# A nanobody against subtilisin inhibitor 1

The nanobody covered a surface of subtilisin inhibitor 1, a plant protein, where a glutamate-bearing helix lies beside short strands and two loops with exposed hydrophobic side chains.

Target sequence: MAENQETKLSQQHPPESNPSLLPSAKTTWPELVGLTAEEAERKIKEDFPRAEIQVILPDCFVTMDFKQDRVRLYVDGFGKVARIPRIG

Starting nanobody: QVQLVESGGGLVQAGGSLRLSCAASRSDFIIYSMGWYRQAPGKQRELVADIFSNGNTNYADSVKGRFTIARDNAKNTAYLQMNSLKPEDTAVYYCNALLRSGLLLFLWGQGTQVTVSS

All structures and outcomes here came from computer prediction, not from experiments. Residues are numbered sequentially along each chain, not by an antibody scheme. Each step made substitutions in the nanobody's parent sequence, meaning the best design up to that point.

## CDR1 and the target's Val55 and Leu57

The first step changed tyrosine 32 to serine, removing a ring that rested against the target's Val55 and Leu57. This was predicted to yield a far looser binder. The model could not place the variant reliably, perhaps because serine is too small to cover those hydrophobic side chains.

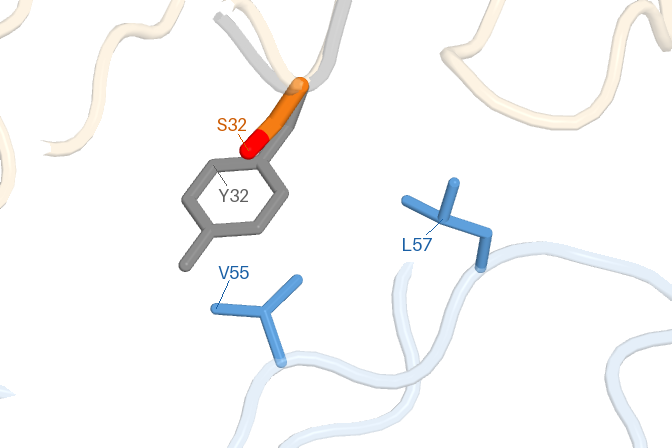
Tyrosine 32 (gray) to serine (orange), overlaid on the parent's pose, with the target's Val55 and Leu57 (blue). Dashes in these pictures mark polar contacts in a single prediction; a bond that most other predictions lack is treated as absent in the text.

The next step tried tyrosine 32 to histidine at the same contact. This variant was expected to bind much more weakly than the parent. Its placement was also uncertain, suggesting that a smaller, more polar ring cannot stand in for tyrosine.

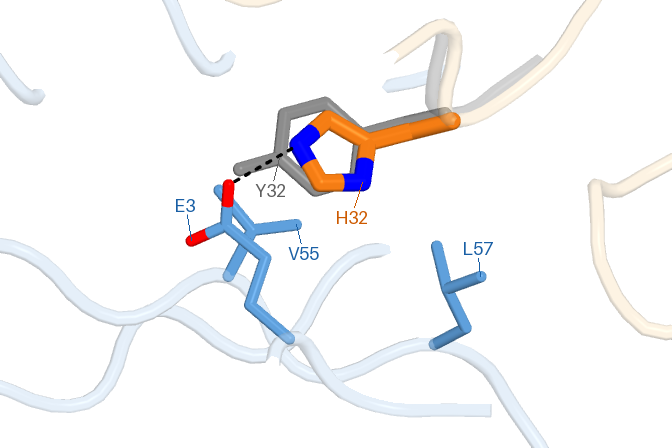
Tyrosine 32 to histidine, with the target's Glu3, Val55 and Leu57.

## CDR2 and its neighbors across the target's loops

One step combined aspartate 50 to serine, phenylalanine 52 to tyrosine, arginine 100 to tyrosine and leucine 104 to tyrosine. In CDR2, Asp50 had hydrogen-bonded to the target's Phe78 backbone, and Phe52 had lain against Leu57, Pro58, Val75, Asp76 and Gly77. In CDR3, Arg100 had formed a salt bridge with the target's Glu41 and a hydrogen bond to the Ile53 backbone. Leu104 had touched the target's Ala37, Glu41 and Val55, with a backbone hydrogen bond to Glu41. For predicted binding, the set was highly detrimental. No dependable complex emerged, and no single substitution could be blamed.

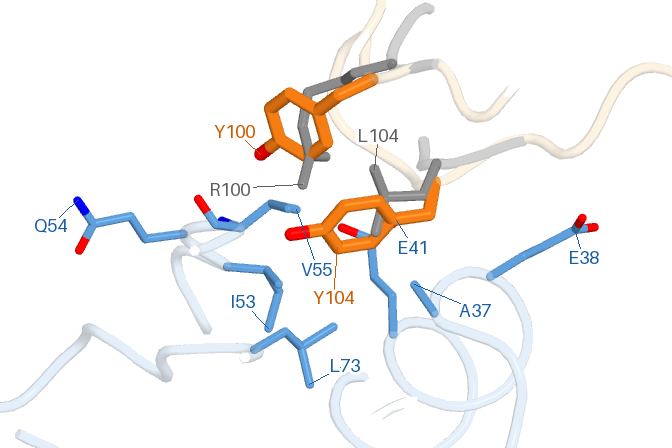
Leucine 104 and arginine 100 to tyrosine, overlaid on the parent's pose near the target's Ala37, Glu41, Ile53 and Val55.

Next came tyrosine 32 to tryptophan, phenylalanine 52 to isoleucine, serine 53 to alanine and asparagine 54 to aspartate. All had touched the target's Leu57, Ser53 only faintly, and Asn54 had hydrogen-bonded to the target's Pro58 backbone. Relative to the parent, these seemed to strongly disfavor the modeled complex. The pose was unresolved, possibly because so much of the surface around Leu57 changed together.

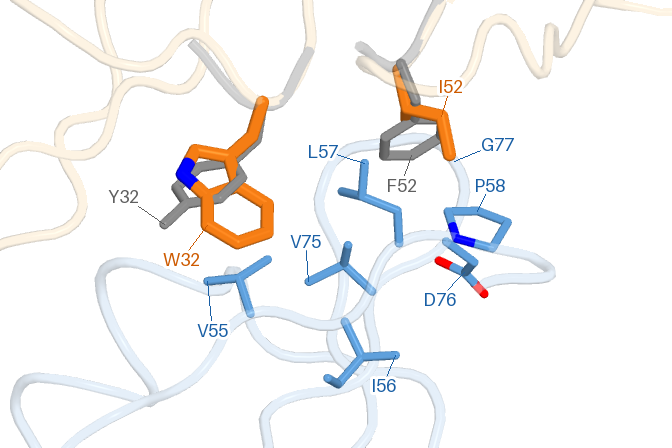
Tyrosine 32 to tryptophan and phenylalanine 52 to isoleucine, overlaid on the parent's pose near the target's Val55, Leu57, Pro58 and Val75.

Phenylalanine 52 to tyrosine was then tried alone, adding a hydroxyl to the ring between the target's loops. When it was modeled, the complex was destabilized. Tyr52 kept the target's Leu57 and Pro58 but lost Val75, Asp76 and Gly77, and the binder's Asp50 lost its hydrogen bond. The site probably had little room for the hydroxyl.

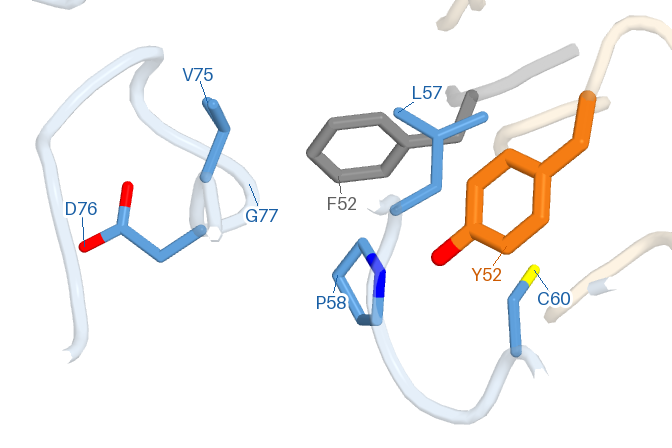
Phenylalanine 52 to tyrosine, with the target's Leu57, Pro58, Val75, Asp76 and Gly77.

Another step made aspartate 50 to alanine, phenylalanine 52 to lysine, leucine 103 to isoleucine and leucine 104 to tyrosine. It revisited the contacts with the target's loops and helix, while Leu103 had only grazed the target's Glu41 and Lys45. We would expect this variant to bind far more weakly than the parent. It found no clear pose, and placing a charge at the largely nonpolar site of Phe52 was one plausible cause.

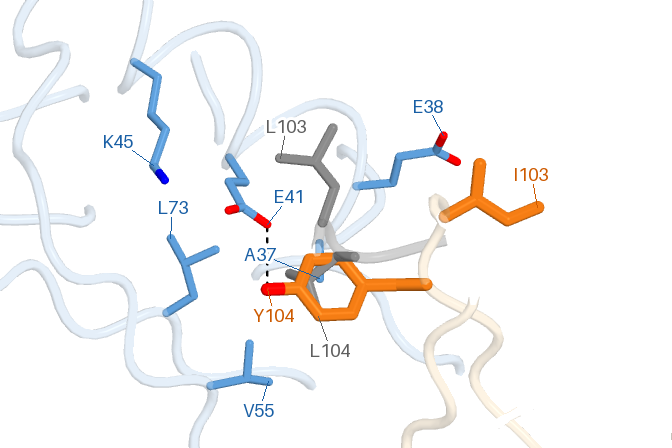
Leucine 104 to tyrosine and leucine 103 to isoleucine, with the target's Ala37, Glu41, Lys45 and Val55.

Tyrosine 32 to tryptophan returned with phenylalanine 52 to leucine, asparagine 56 to aspartate and phenylalanine 106 to glutamine. Tyr32 and Phe52 had shared the target's Leu57, Asn56 had hydrogen-bonded to its Asp59 and Pro58 backbone, and the Phe106 backbone had bonded to its Glu38. Together they were predicted to give a much looser binder. Without a trustworthy pose, repulsion between Asp56 and the target's Asp59 remained just one possibility.

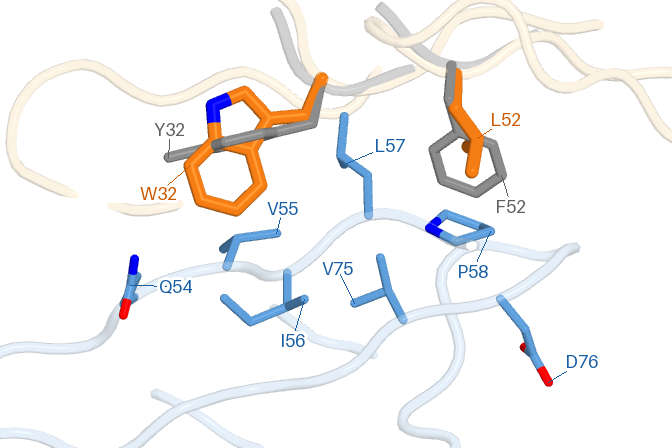
Phenylalanine 52 to leucine and tyrosine 32 to tryptophan, overlaid on the parent's pose near the target's Val55, Leu57, Pro58 and Val75.

## CDR3 along the target's helix

Phenylalanine 106 to proline altered the residue whose backbone bonded to the target's Glu38. The variant was predicted to show far weaker binding than the parent. Its position on the target was uncertain. Proline lacks an amide hydrogen and restricts the backbone, so it may have distorted this end of CDR3.

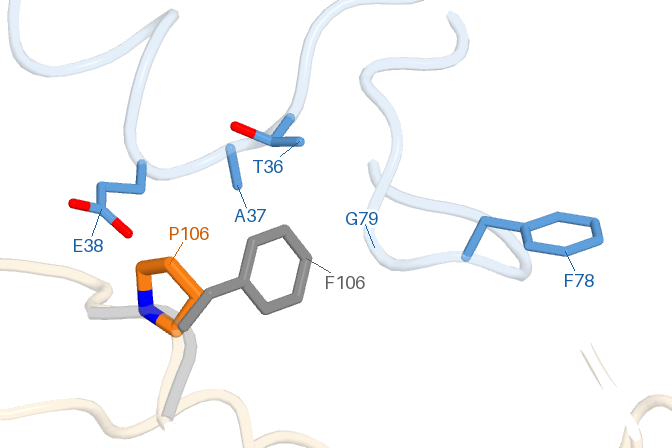
Phenylalanine 106 to proline, overlaid on the parent's pose near the target's Thr36, Ala37 and Glu38.

Leucine 103 to threonine replaced a side chain that brushed the target's Glu41 and Lys45. For predicted binding it was about neutral, and the parent was retained. Thr103 still skimmed Glu41, consistent with a peripheral position that contributed little.

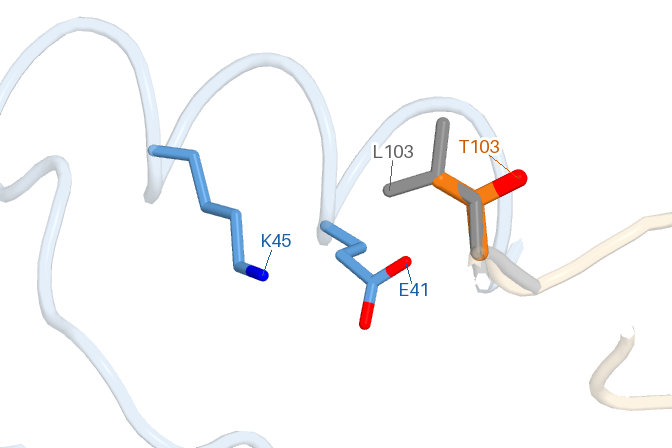
Leucine 103 to threonine, with the target's Glu41 and Lys45.

## From the target's loops to its helix

The following step joined aspartate 28 to threonine, tyrosine 32 to serine, phenylalanine 52 to aspartate and arginine 100 to alanine. Asp28 had made no lasting contact, whereas the others had supplied rings against the target's Leu57 and the salt bridge to its Glu41. The combination seemed to heavily disfavor complex formation in the model. No reliable pose appeared, as with Ser32 alone.

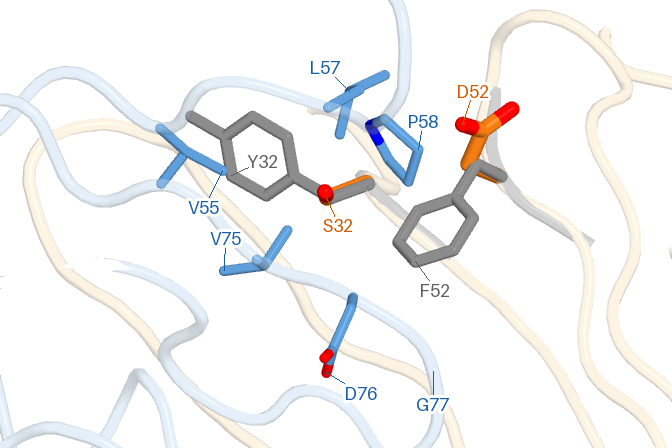
Phenylalanine 52 to aspartate and tyrosine 32 to serine, overlaid on the parent's pose near the target's Val55, Leu57, Pro58 and Val75.

Then came aspartate 50 to lysine, asparagine 58 to threonine, leucine 103 to asparagine and leucine 105 to isoleucine. Asp50 had bonded to the target's Phe78 backbone, while Asn58 had only lightly touched its Gly77, and the leucines its helix. When these were modeled, the complex was stabilized, and the variant became the parent sequence.

Lys50 lay against the target's Phe78 and Gly79, while Thr58 touched Gly77 and Phe78 and hydrogen-bonded to the Gly77 backbone. Asn103 and Ile105 stayed peripheral. A closer fit to that loop may have outweighed the apparent costs: Phe52 lost the target's Val75 and Asp76, and Arg100 approached its like-charged Lys45. Phe106 traded its hydrogen bond to the target's Glu38 for packing. This step alone could not apportion the credit.

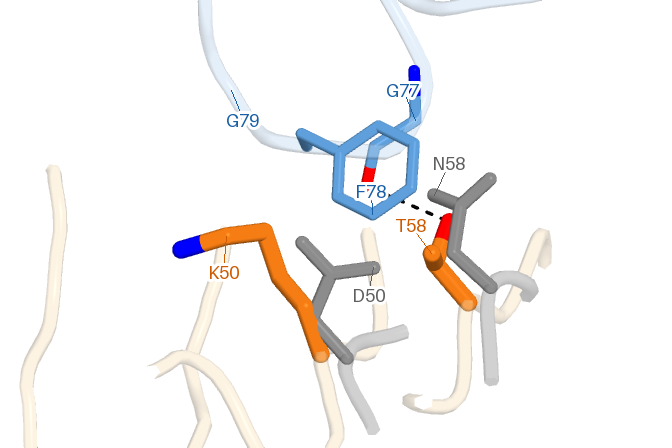
Aspartate 50 to lysine and asparagine 58 to threonine, with the target's Gly77, Phe78 and Gly79.

In the new parent, leucine 104 to alanine shortened the side chain touching the target's Ala37, Glu41 and Val55. For this variant, we would expect the predicted binding to be much weaker than the parent's. The model gave no convincing complex, likely because a methyl group cannot fill the space between helix and strand.

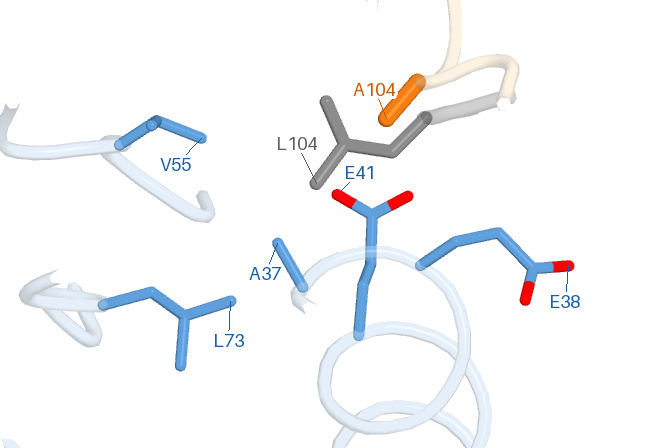
Leucine 104 to alanine, overlaid on the parent's pose near the target's Ala37, Glu41 and Val55.

The next step combined phenylalanine 52 to glutamate, serine 53 to alanine, leucine 98 to valine and phenylalanine 106 to tyrosine. Phe52 had covered the target's Leu57, Pro58 and Gly77, with Ser53 just reaching Leu57. Leu98 had met the target's Ala37, and Phe106 its Thr36 and Glu38. The set yielded a far looser predicted binder. No pose was dependable, and a charge in place of Phe52 was again a suspect.

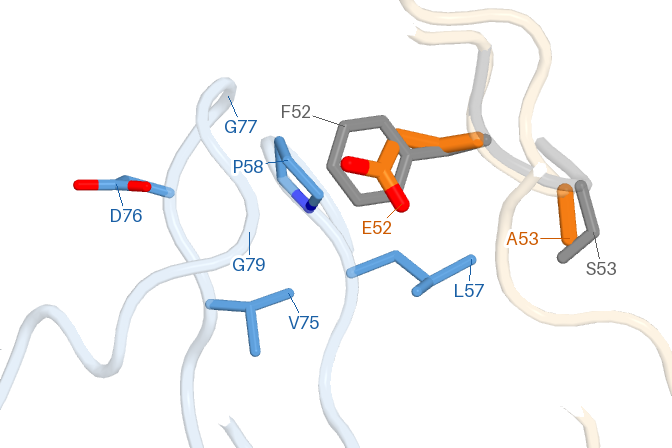
Phenylalanine 52 to glutamate and serine 53 to alanine, overlaid on the parent's pose near the target's Leu57, Pro58 and Gly77.

Phenylalanine 106 to tryptophan enlarged the ring beside the target's Thr36 and Glu38. This variant was predicted to bind more strongly, and it became the parent sequence. Trp106 kept those contacts, reached the target's Gly79 and restored the backbone hydrogen bond to Glu38. The binder's framework Tyr37 gained a hydrogen bond to the target's Phe78 backbone, although Thr58 no longer touched Phe78. Arg100 was no longer close to the target's Lys45. The broader ring probably helped by spanning helix and loop.

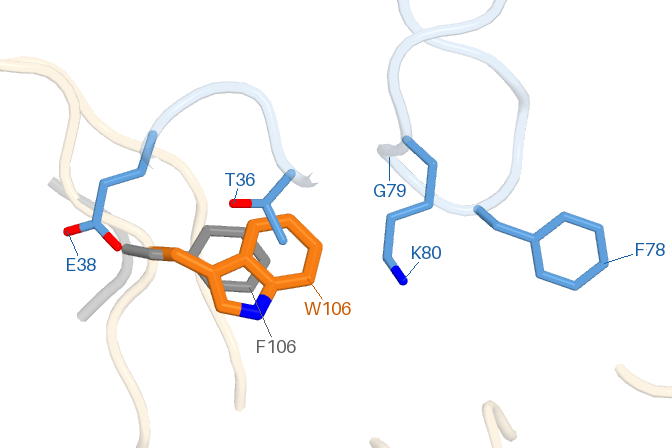
Phenylalanine 106 to tryptophan, with the target's Thr36, Glu38, Phe78 and Gly79.

Another step made asparagine 54 to tyrosine, arginine 100 to glutamate, asparagine 103 to phenylalanine and isoleucine 105 to leucine. Asn54 had touched the target's Leu57 and Cys60 and bonded to its Pro58 backbone. Arg100 had paired with the target's Glu41, and the other two had skirted the helix. The computed effect on binding was severely detrimental. The pose was indeterminate, though Glu100 could have repelled Glu41.

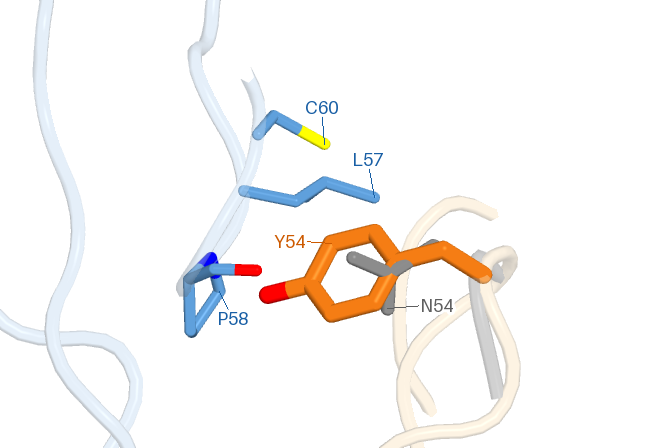
Asparagine 54 to tyrosine, overlaid on the parent's pose near the target's Leu57, Pro58 and Cys60.

Tyrosine 32 to proline was tried with serine 53 to leucine, arginine 100 to tyrosine and leucine 104 to tyrosine. The original residues had contacted the target's Leu57, Val55 and helix, including Glu41. Relative to the parent, the substitutions seemed to greatly disfavor the predicted complex. With no firm pose, the contacts offered no explanation, although replacing Tyr32 or Leu104 alone had already been costly.

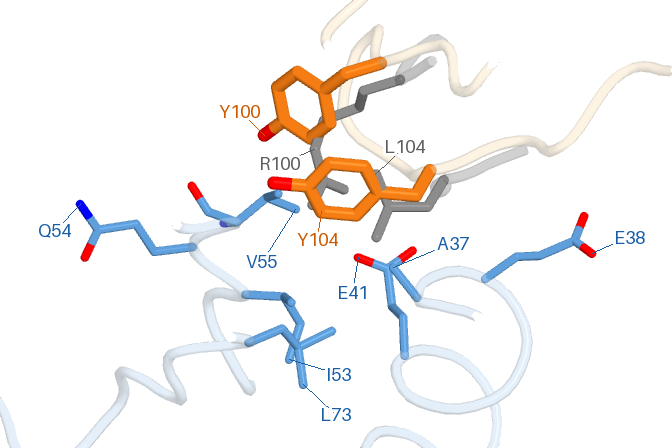
Leucine 104 and arginine 100 to tyrosine, overlaid on the parent's pose near the target's Ala37, Glu41, Ile53 and Val55.

Threonine 58 to alanine removed the hydroxyl from a residue that touched the target's Gly77 and bonded to its backbone. When this was modeled, the complex was destabilized. Ala58 still touched Gly77 but made no hydrogen bond, suggesting that the bond mattered.

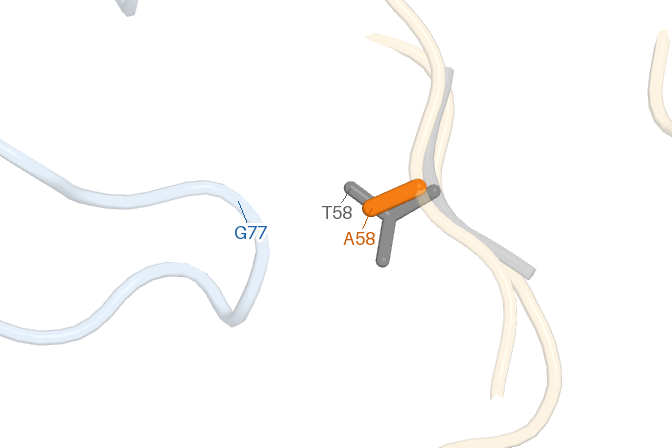
Threonine 58 to alanine, with the target's Gly77.

## The interface as a whole

The best design carried Lys50, Thr58, Asn103, Ile105 and Trp106. It had a confidently modeled interface and was predicted to bind far better than the starting nanobody.

Final nanobody: QVQLVESGGGLVQAGGSLRLSCAASRSDFIIYSMGWYRQAPGKQRELVAKIFSNGNTTYADSVKGRFTIARDNAKNTAYLQMNSLKPEDTAVYYCNALLRSGNLIWLWGQGTQVTVSS

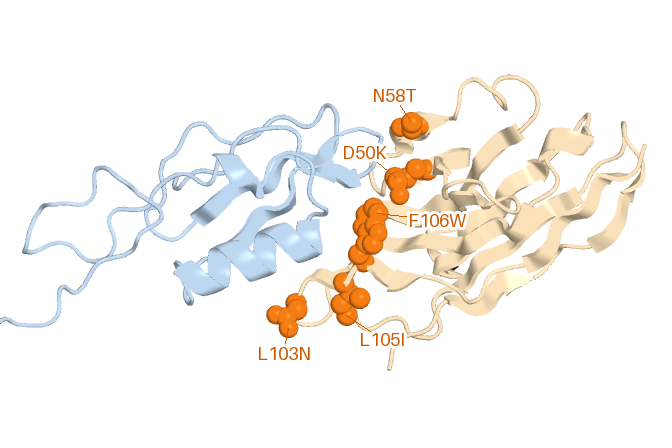
The final complex, with the target pale blue, the binder pale orange and side chains that differ from the start as orange spheres.

The predictions favored hydrophobic cover for the target's Val55, Leu57, Pro58 and Ala37, supplied by the binder's Tyr32, Phe52 and Leu104. They also favored a large aromatic at binder position 106, reaching from the target's helix to Gly79, and a hydrogen-bonding side chain at 58 for the target's Gly77 backbone. Lys50 against the target's Phe78, Arg100 against its Glu41, and Asn54 and Asn56 along its Pro58 loop belonged to the best design, but were never tested singly. Binder position 103 appeared tolerant.

The predictions argued against serine or histidine at binder position 32, alanine at 58 or 104, and proline at 106. Every variant that replaced Phe52 fared worse, even the one that only added a hydroxyl.